Designing a nanobody against a peptidyl-prolyl cis-trans isomerase

Target, a peptidyl-prolyl cis-trans isomerase: MGKKEYMQANKDWLAEKAKEEGVQALPKGIYYKVLASGANDGKHPTPRSIVTAHYTGWTINGKKFDSSRGGAPAAFRLSDLIEGWIIAMQQMCVGDKWEIYLPAEMGYGKFSQPGIPGGSTLIFEIELLGIA

Starting nanobody, numbered sequentially along the chain: DVQLQESGGGSVQAGGSLTLSCTASGLIFSIPNIGWYRQAPGKERELIATIGNDDAAKYKDSVQGRFIITRDNTGDNTKSTVTLQMNRLKPEDTAVYYCNTMRFPLRKQTWGQGTRVTVSS

Backbone model:
């Protein structure tokens, strides 16, 4: 599959995902689905927050490119993350488990990463475990 | 910041072996996924082997069966060493070899200077 064809397939996949039941929109073409709700206490991470989370990431073909599962939860400062994570996590509360769908521009854009061809829509399952 | 440092490069005849090491320095929040990459002259950097935080190893076809990636767990959880055993080396394996974390929600990957491997025919 050519690079242009792959990029279009990723955009098309995201457009179809956006129509699925339970899938909701965020700014900048991000979508999500709530898999489990936690505290619902109005307390959210900010870009300066350090969070702890478990996550798994896939490309649209179902290939897993990363996961924290099987080890300790990951700790991140939000401002160090790809923009899609920054936007999405600011809407989550501790205990939430979301599946998020990021257009390439909210992930790594047109540049390939190991296991992530350039132009990939990214799928992440994120479980927010703590806000420090 | 976490910084990974590569070592163990050098010159070897075709058919020979080398062992590369990837040693973390700085603050490590959790055991990272590690990838070995290489960049030959005039080529793009390519991922050739990975080891997950569950110690599962994966290899690019061009090195499968010749290269072995392992993690040394003799240190504490904030310090990790990953090795790449390279056997039956070919001139085509000549490159600068890099290691890096594979934590994909991070926006930016930073690269060290790498370690040069030269394989003579």
């Amino acid at each position: 599959m050519g690079k242009k064809e792959y990029m279009q397939a990723n955009k098309d996949w995201l457009a179809e995902k956006a129509k699925e039941e339970g899938v909701q929109a965020l700014p900048k073409g991000i979508y999500y689905k709530v898999l489990a709700s936690g505290a619902n206490d109005g307390k959210h991470p900010t870009p300066r927050s350090i969070v702890t989370a478990h996550y798994t990431g896939w490309t649209i073909n179902g290939k897993k490119f990363d996961s924290s599962r099987g080890g300790a939860p990951a700790a991140f400062r939000l401002s160090d993350l790809i923009e899609g994570w920054i936007i999405a996590m600011q809407q989550m509360c501790v205990g939430d488990k979301w599946e998020i769908y990021l257009p390439a521009e909210m992930g790594y854009g047109k540049f390939s990463q190991p296991g992530i061809p350039g132009g990939s829509t990214l799928i992440f399952e994120i479980e927010l475990l703590g806000i420090a | 910041d976490v910084q990974l440092q590569e070592s163990g490069g050098g010159s070897v005849q075709a058919g020979g072996s080398l062992t590369l090491s990837c040693t973390a320095s700085g603050l490590i929040f959790s055991i990272p996924n590690i990838g070995w990459y290489r960049q030959a002259p005039g080529k793009e950097r390519e991922l050739i082997a990975t080891i997950g935080n569950d110690d599962a190893a994966k290899y690019k076809d061009s090195v499968q069966g010749r290269f072995i990636i392992t993690r040394d767990n003799t240190g504490d959880n904030t310090k990790s060493t990953v090795t790449l055993q390279m056997n039956r080396l070919k001139p085509e394996d000549t490159a600068v070899y890099y290691c890096n974390t594979m934590r994909f929600p991070l926006r930016k990957q930073t690269w060290g200077q790498g370690t040069r491997v030269t394989v003579s025919s």

All structures and effects on binding here are computed predictions, not measurements.

Step 1. What happens when the binder takes K58->D in CDR2 and M102->L in CDR3? Prediction: the pair is expected to enhance affinity and becomes the best design so far. Position 58 has no lasting contact before or after. M102 lay against target P114, whereas L102 rests on target Y108 and Q113, where a branched hydrocarbon may fit well. The pose shifts, and binder T50 replaces L47 against target P114. Neither swap can be credited alone.

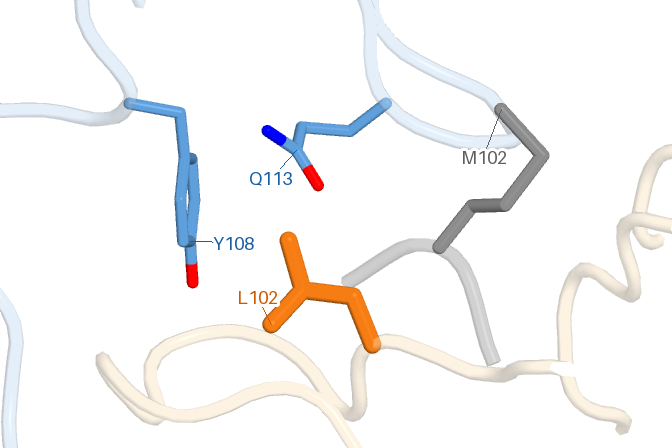
M102->L near target Y108 and Q113, with the old binder laid onto the new pose, the old side chain gray, the new one orange and target residues blue. Only one of the repeated predictions is pictured each time, with dashes for its possible hydrogen bonds; the text follows the consensus of the predictions, so the two can differ.

Step 2. How does the binder fare with G35->F in CDR1 and P105->M in CDR3? Prediction: it comes out far behind, with no reliable placement on the target, so the pair is dropped. G35 only grazed target P114. P105 sat among target Y55, F76, I82, W85 and F124, with backbone hydrogen bonds to I82 and Y108. A compact ring plausibly suits this aromatic pocket better than flexible methionine, though the added bulk at 35 could also be responsible.

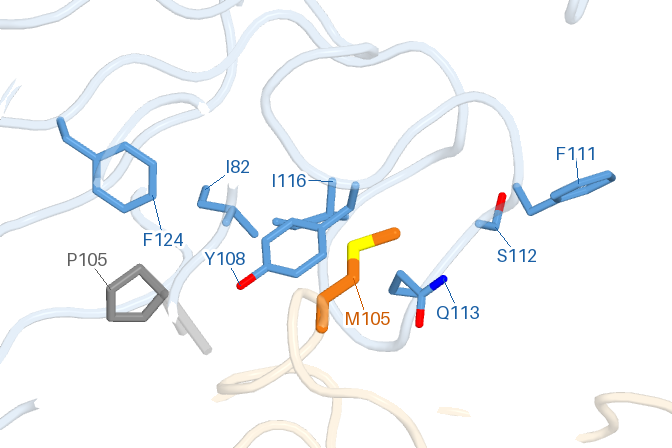
P105->M laid onto the earlier pose, near target I82, Y108 and F124.

Step 3. What does adding a hydroxyl through F104->Y in CDR3 do? Prediction: affinity is lower, and F104 stays. The phenylalanine packs against target F65, D66, Y108 and I116. Tyrosine keeps these neighbors, adds Q113 and P114, and hydrogen-bonds to the P114 backbone. However, binder L102 loses target Y108, and binder Q109 loses its hydrogen bond to target Q113. Accommodating the hydroxyl may cost more nearby than it gains.

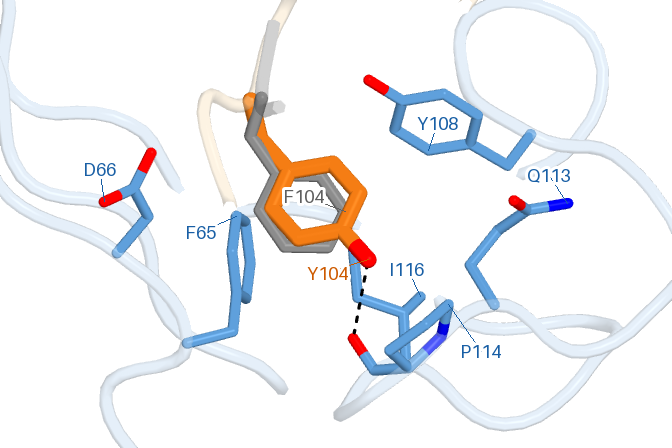
F104->Y among target F65, D66, Y108, P114 and I116.

Step 4. What follows from L102->F and L106->M, both in CDR3? Prediction: affinity is about the same, and neither swap is kept. M106 does what leucine did, lying on target F76 and D80 with a backbone hydrogen bond to Y108. F102 trades target Y108 and Q113 for P114. Elsewhere, binder R103 gains a hydrogen bond to target Y55 while binder P105 loses one to target Y108, so gains and losses may cancel.

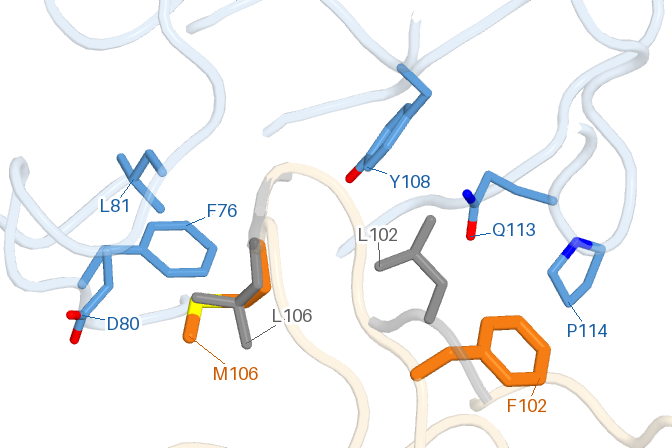
L106->M and L102->F near target F76, D80, Y108, Q113 and P114.

Step 5. How does a larger ring, F104->W, affect the interface? Prediction: it is expected to reduce affinity and is set aside. W104 keeps phenylalanine's packing partners and also reaches target Q113 and P114, but its backbone bonds to D66 and Y108 instead of Y55. The pose shifts, and binder L102 comes away from target Y108 and Q113. As with tyrosine, the extra bulk seems to come at a neighbor's expense.

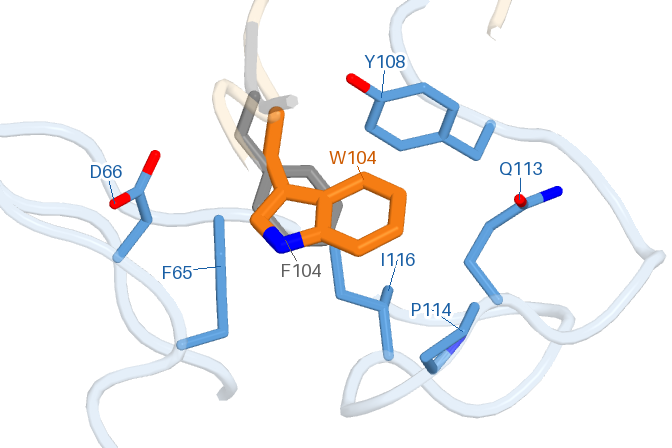
F104->W among target F65, D66, Y108, Q113 and I116.

Step 6. What is the effect of S30->T in CDR1? Prediction: the design comes out roughly level, and serine is retained. S30 hydrogen-bonds to target D66, while threonine, despite also carrying a hydroxyl, makes no persistent contact. That bond apparently contributes little.

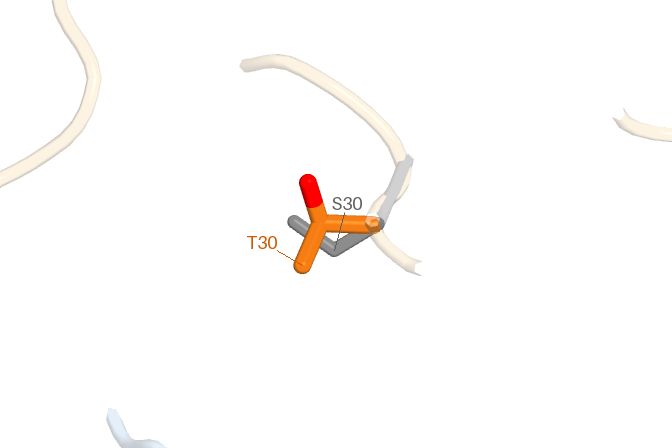
S30->T, with the old binder laid onto the new pose and no target residue near enough to draw.

Step 7. What about N33->D in CDR1 together with F104->L? Prediction: affinity falls sharply, no dependable pose emerges, and both swaps are discarded. N33 hydrogen-bonded to the backbone of target F65 and lay against P114 and G115. Aspartate lacks the amide's hydrogen-bond donor and brings negative charge near target D66. Leucine removes the flat ring that lay against target F65 and Y108. Either change could explain the loss.

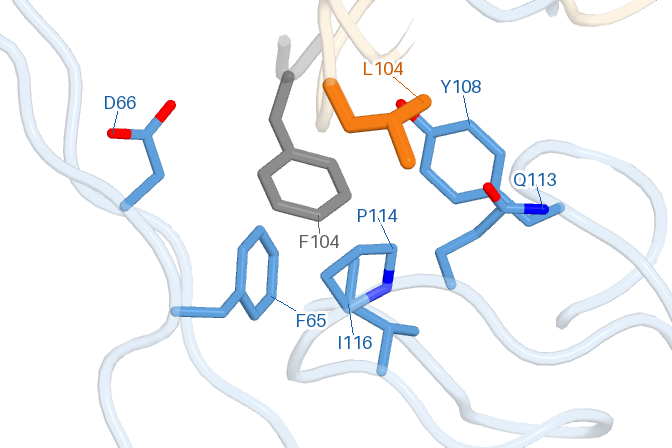
F104->L with target F65, D66, Y108 and I116.

Step 8. How do the adjacent CDR3 swaps F104->T and P105->G turn out? Prediction: the variant lands far behind, without a trustworthy pose, and goes no further. Threonine cannot cover the surface from target F65 to I116 as phenylalanine did. Glycine offers no side chain to the pocket around target W85 and makes the loop more flexible. Together they probably remove much of the hydrophobic center of the interface.

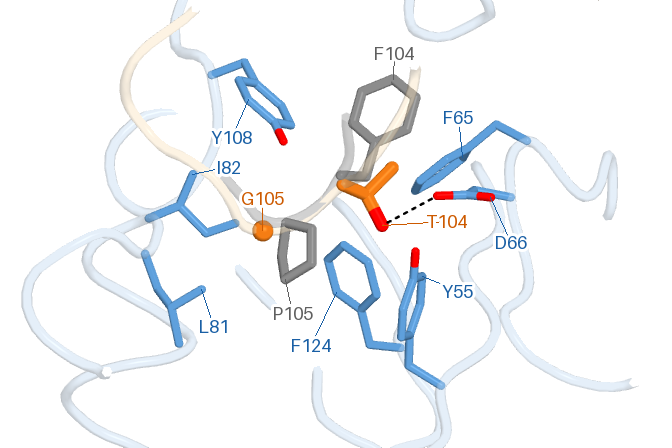
P105->G and F104->T near target Y55, F65, I82, Y108 and F124.

Step 9. What comes of shortening a CDR1 side chain with I31->V? Prediction: affinity is essentially unchanged, so I31 remains. Neither residue is in sustained contact with the target, which is probably why losing one carbon makes no clear difference.

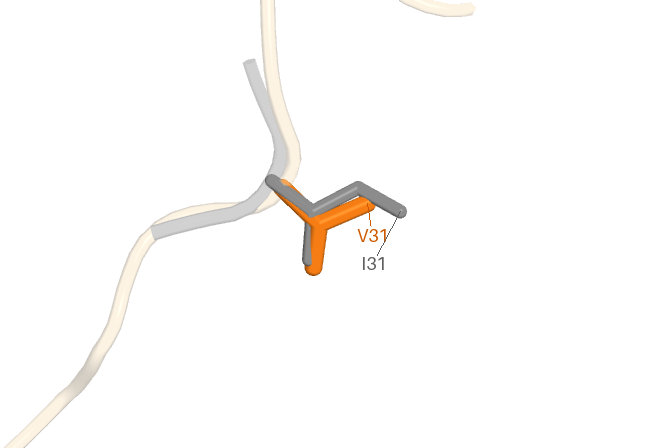
I31->V, with no target residue close enough to be shown.

Step 10. Where do D54->Q in CDR2 and R107->Q in CDR3 leave the design? Prediction: the pair is expected to reduce affinity greatly, yields no credible pose, and is not adopted. D54 only brushed target K63. R107 hydrogen-bonded to the backbone of target S79 and L81, lay against D80 and formed a main-chain bond with it. Glutamine is shorter and uncharged, so losing arginine's reach and donors is the likelier cause, although the swaps are not separated.

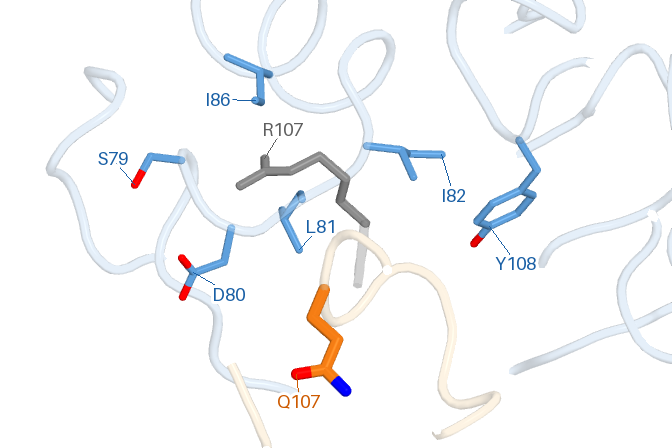
R107->Q beside target S79, D80 and L81.

Step 11. What results from S30->G combined with P105->I? Prediction: affinity is much lower and the binder's placement is uncertain, so the design stays as it was. Glycine cannot make serine's bond to target D66, but step 6 lost that bond at no clear cost. Suspicion therefore falls on I105. It is hydrophobic, like proline, but lacks the ring that may shape the backbone for bonding to target I82 and Y108.

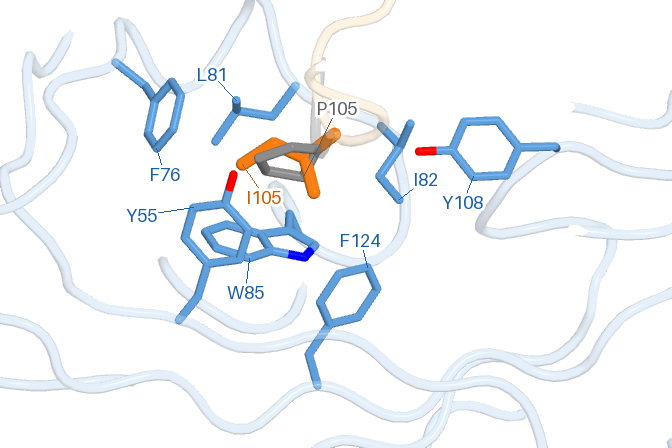
P105->I among target Y55, F76, I82, W85 and F124.

Step 12. How does N53->S in CDR2 combine with P105->W? Prediction: this variant trails by a wide margin, has no convincing pose, and is left behind. N53 hydrogen-bonded to the backbone of target F65, which the shorter serine may not reach. Tryptophan is probably too large for the pocket that held proline. Every replacement of P105 has fared very poorly, though each came with a second swap.

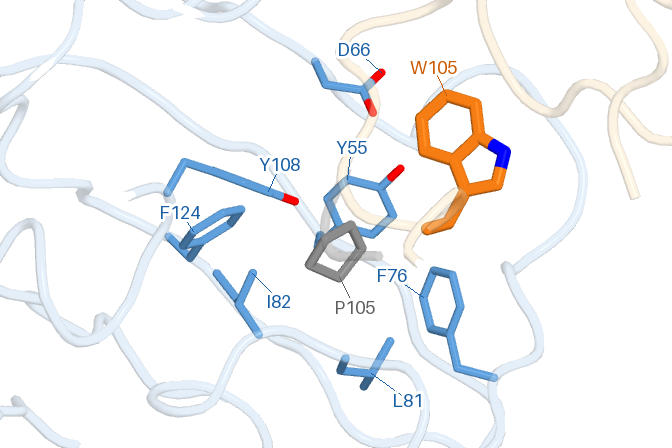
P105->W laid onto the earlier pose, near target Y55, F76, I82 and F124.

Step 13. What do F104->R and L106->F do together in CDR3? Prediction: affinity is lower, the pose is unresolved, and the pair is passed over. Arginine could in principle pair with target D66, but it also puts a charge among F65, Y108 and I116, where a nonpolar ring sat. F106 enlarges the side chain that lay on target F76 and D80. This step alone cannot divide the loss between them.

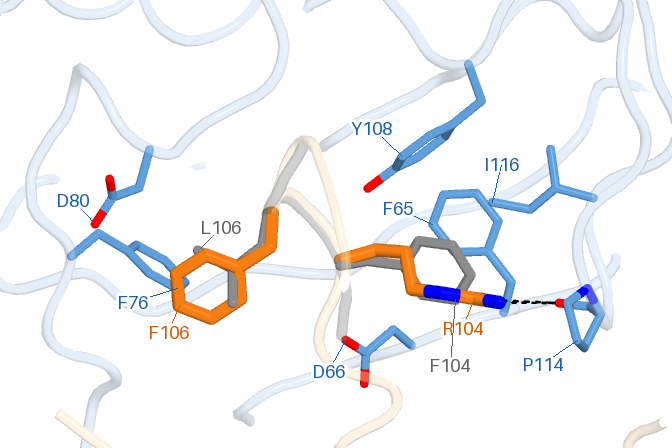
F104->R and L106->F near target F65, D66, F76, D80 and Y108.

Step 14. What happens when CDR2 gains a side chain through G52->L? Prediction: the swap is expected to enhance affinity greatly, giving a new best design so far. Glycine had no stable contact, and leucine only skims target K64, P114 and G115. More changes in the binder's framework, where Y37 now packs against target F111 and hydrogen-bonds to the S112 backbone, while L47 settles on S112. Leucine may work indirectly, seating this face of the nanobody against the target's F111 to G115 loop.

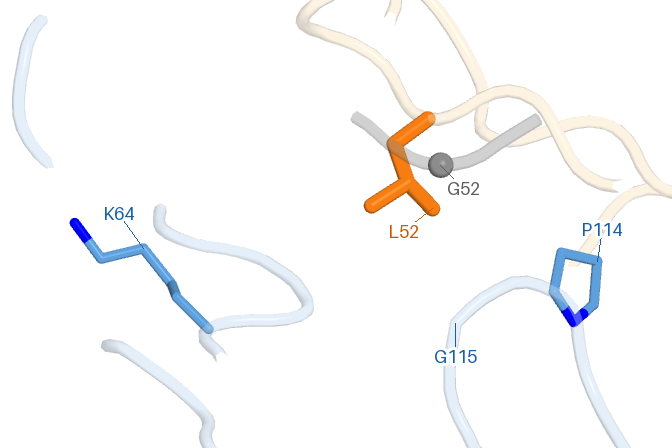
G52->L beside target K64, P114 and G115.

Step 15. With L52 in place, how does L102->F fare alone? Prediction: it comes out behind, and L102 is kept. As in step 4, the ring lies on target P114 rather than Y108 and Q113. This time binder Y37 also loses its new contacts with target F111 and S112. Step 4 had no such contacts to lose, which may explain its neutral result, although it also included a second swap.

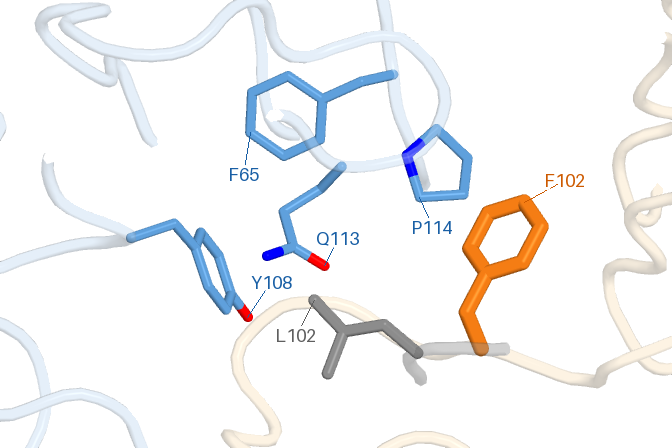
L102->F near target Y108, Q113 and P114.

Step 16. What does L106->F do by itself? Prediction: affinity hardly moves, so leucine stays. F106 preserves the packing on target F76 and D80 and the backbone bond to Y108, and also touches L81. This position seems to accept hydrophobic side chains of different shapes. That points to R104 as the problem in step 13, although that design lacked L52.

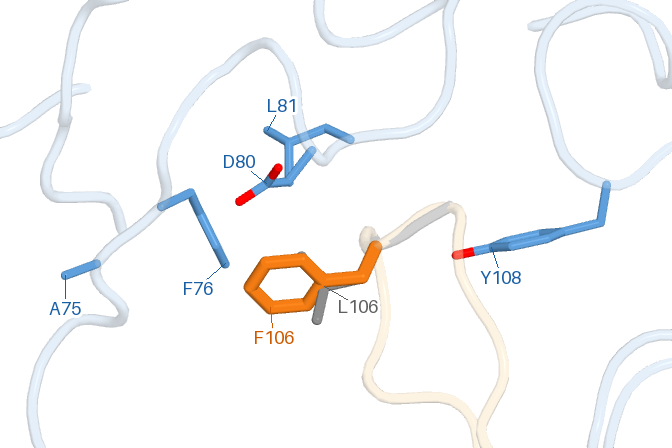
L106->F near target F76, D80, L81 and Y108.

Step 17. How does the interface respond to F104->N? Prediction: affinity drops steeply, no pose can be assigned with confidence, and F104 is retained. In the best design so far, its ring contacts target F65, D66, Y108, Q113 and I116. A small polar amide probably cannot fill this largely hydrophobic space. Since the swap stands alone, it shows directly how much the prediction depends on this side chain.

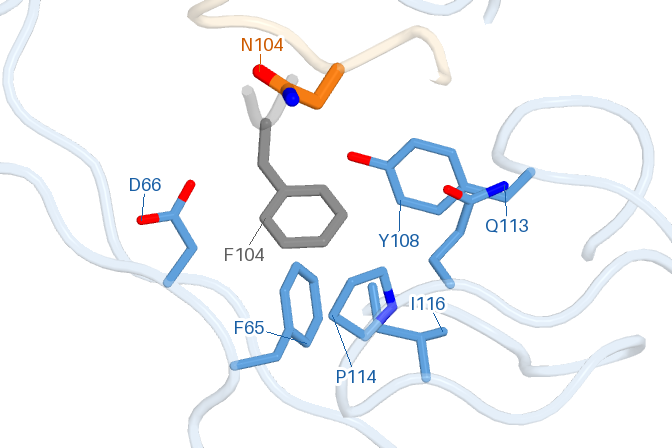
F104->N among target F65, D66, Y108, Q113 and I116.

Step 18. What is the outcome of N53->L with R107->H? Prediction: the pair comes out far behind and is not carried forward. L53 still touches target D66 but cannot make the hydrogen bond that N53 forms with it in this design. H107 keeps the main-chain bond to target D80, yet loses arginine's bonds to the S79 and L81 backbone. Both swaps remove polar contacts, and either may account for the decline.

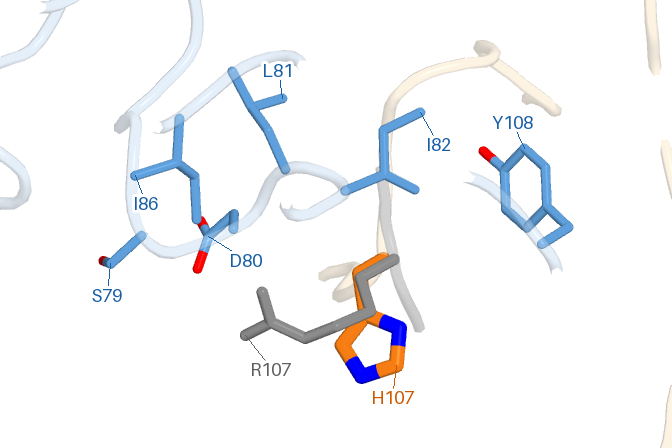
R107->H beside target S79, D80, L81 and I82.

The best design overall comes from step 14 and carries G52->L, K58->D and M102->L. Its predicted affinity is far higher than that of the start, and its modelled interface is moderately confident.

Final nanobody: DVQLQESGGGSVQAGGSLTLSCTASGLIFSIPNIGWYRQAPGKERELIATILNDDAADYKDSVQGRFIITRDNTGDNTKSTVTLQMNRLKPEDTAVYYCNTLRFPLRKQTWGQGTRVTVSS

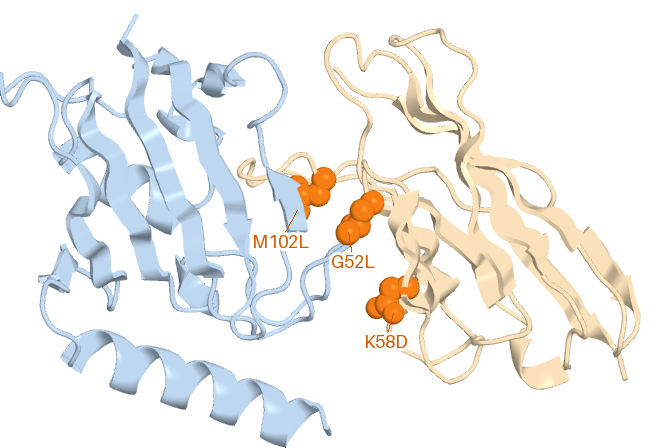
The final complex, with the target pale blue, the binder pale orange and side chains that differ from the start as orange spheres.

For this target, the predictions favor an interface centered on CDR3. Binder position 104 needs phenylalanine against target F65, Y108 and I116, as larger rings and polar replacements do worse. Proline appears best at binder 105, in the pocket of target Y55, F76, I82, W85 and F124, and arginine at binder 107, bonding to the backbone of target S79 and L81. The evidence for those two comes only from paired swaps. Binder 106 tolerates leucine, methionine or phenylalanine.

Around that center, the predictions favor leucine at binder 102, against target Y108 and Q113, and leucine at binder 52, which brings framework Y37 and L47 onto target F111 and S112. More tentatively, they favor keeping binder N33 and N53 as hydrogen-bond partners for target F65 and D66. Conservative swaps at binder 30 and 31 offer no clear gain. Avoid replacing the binder's F104 or P105, shortening R107, or adding bulk that wins new contacts while displacing those of its neighbors.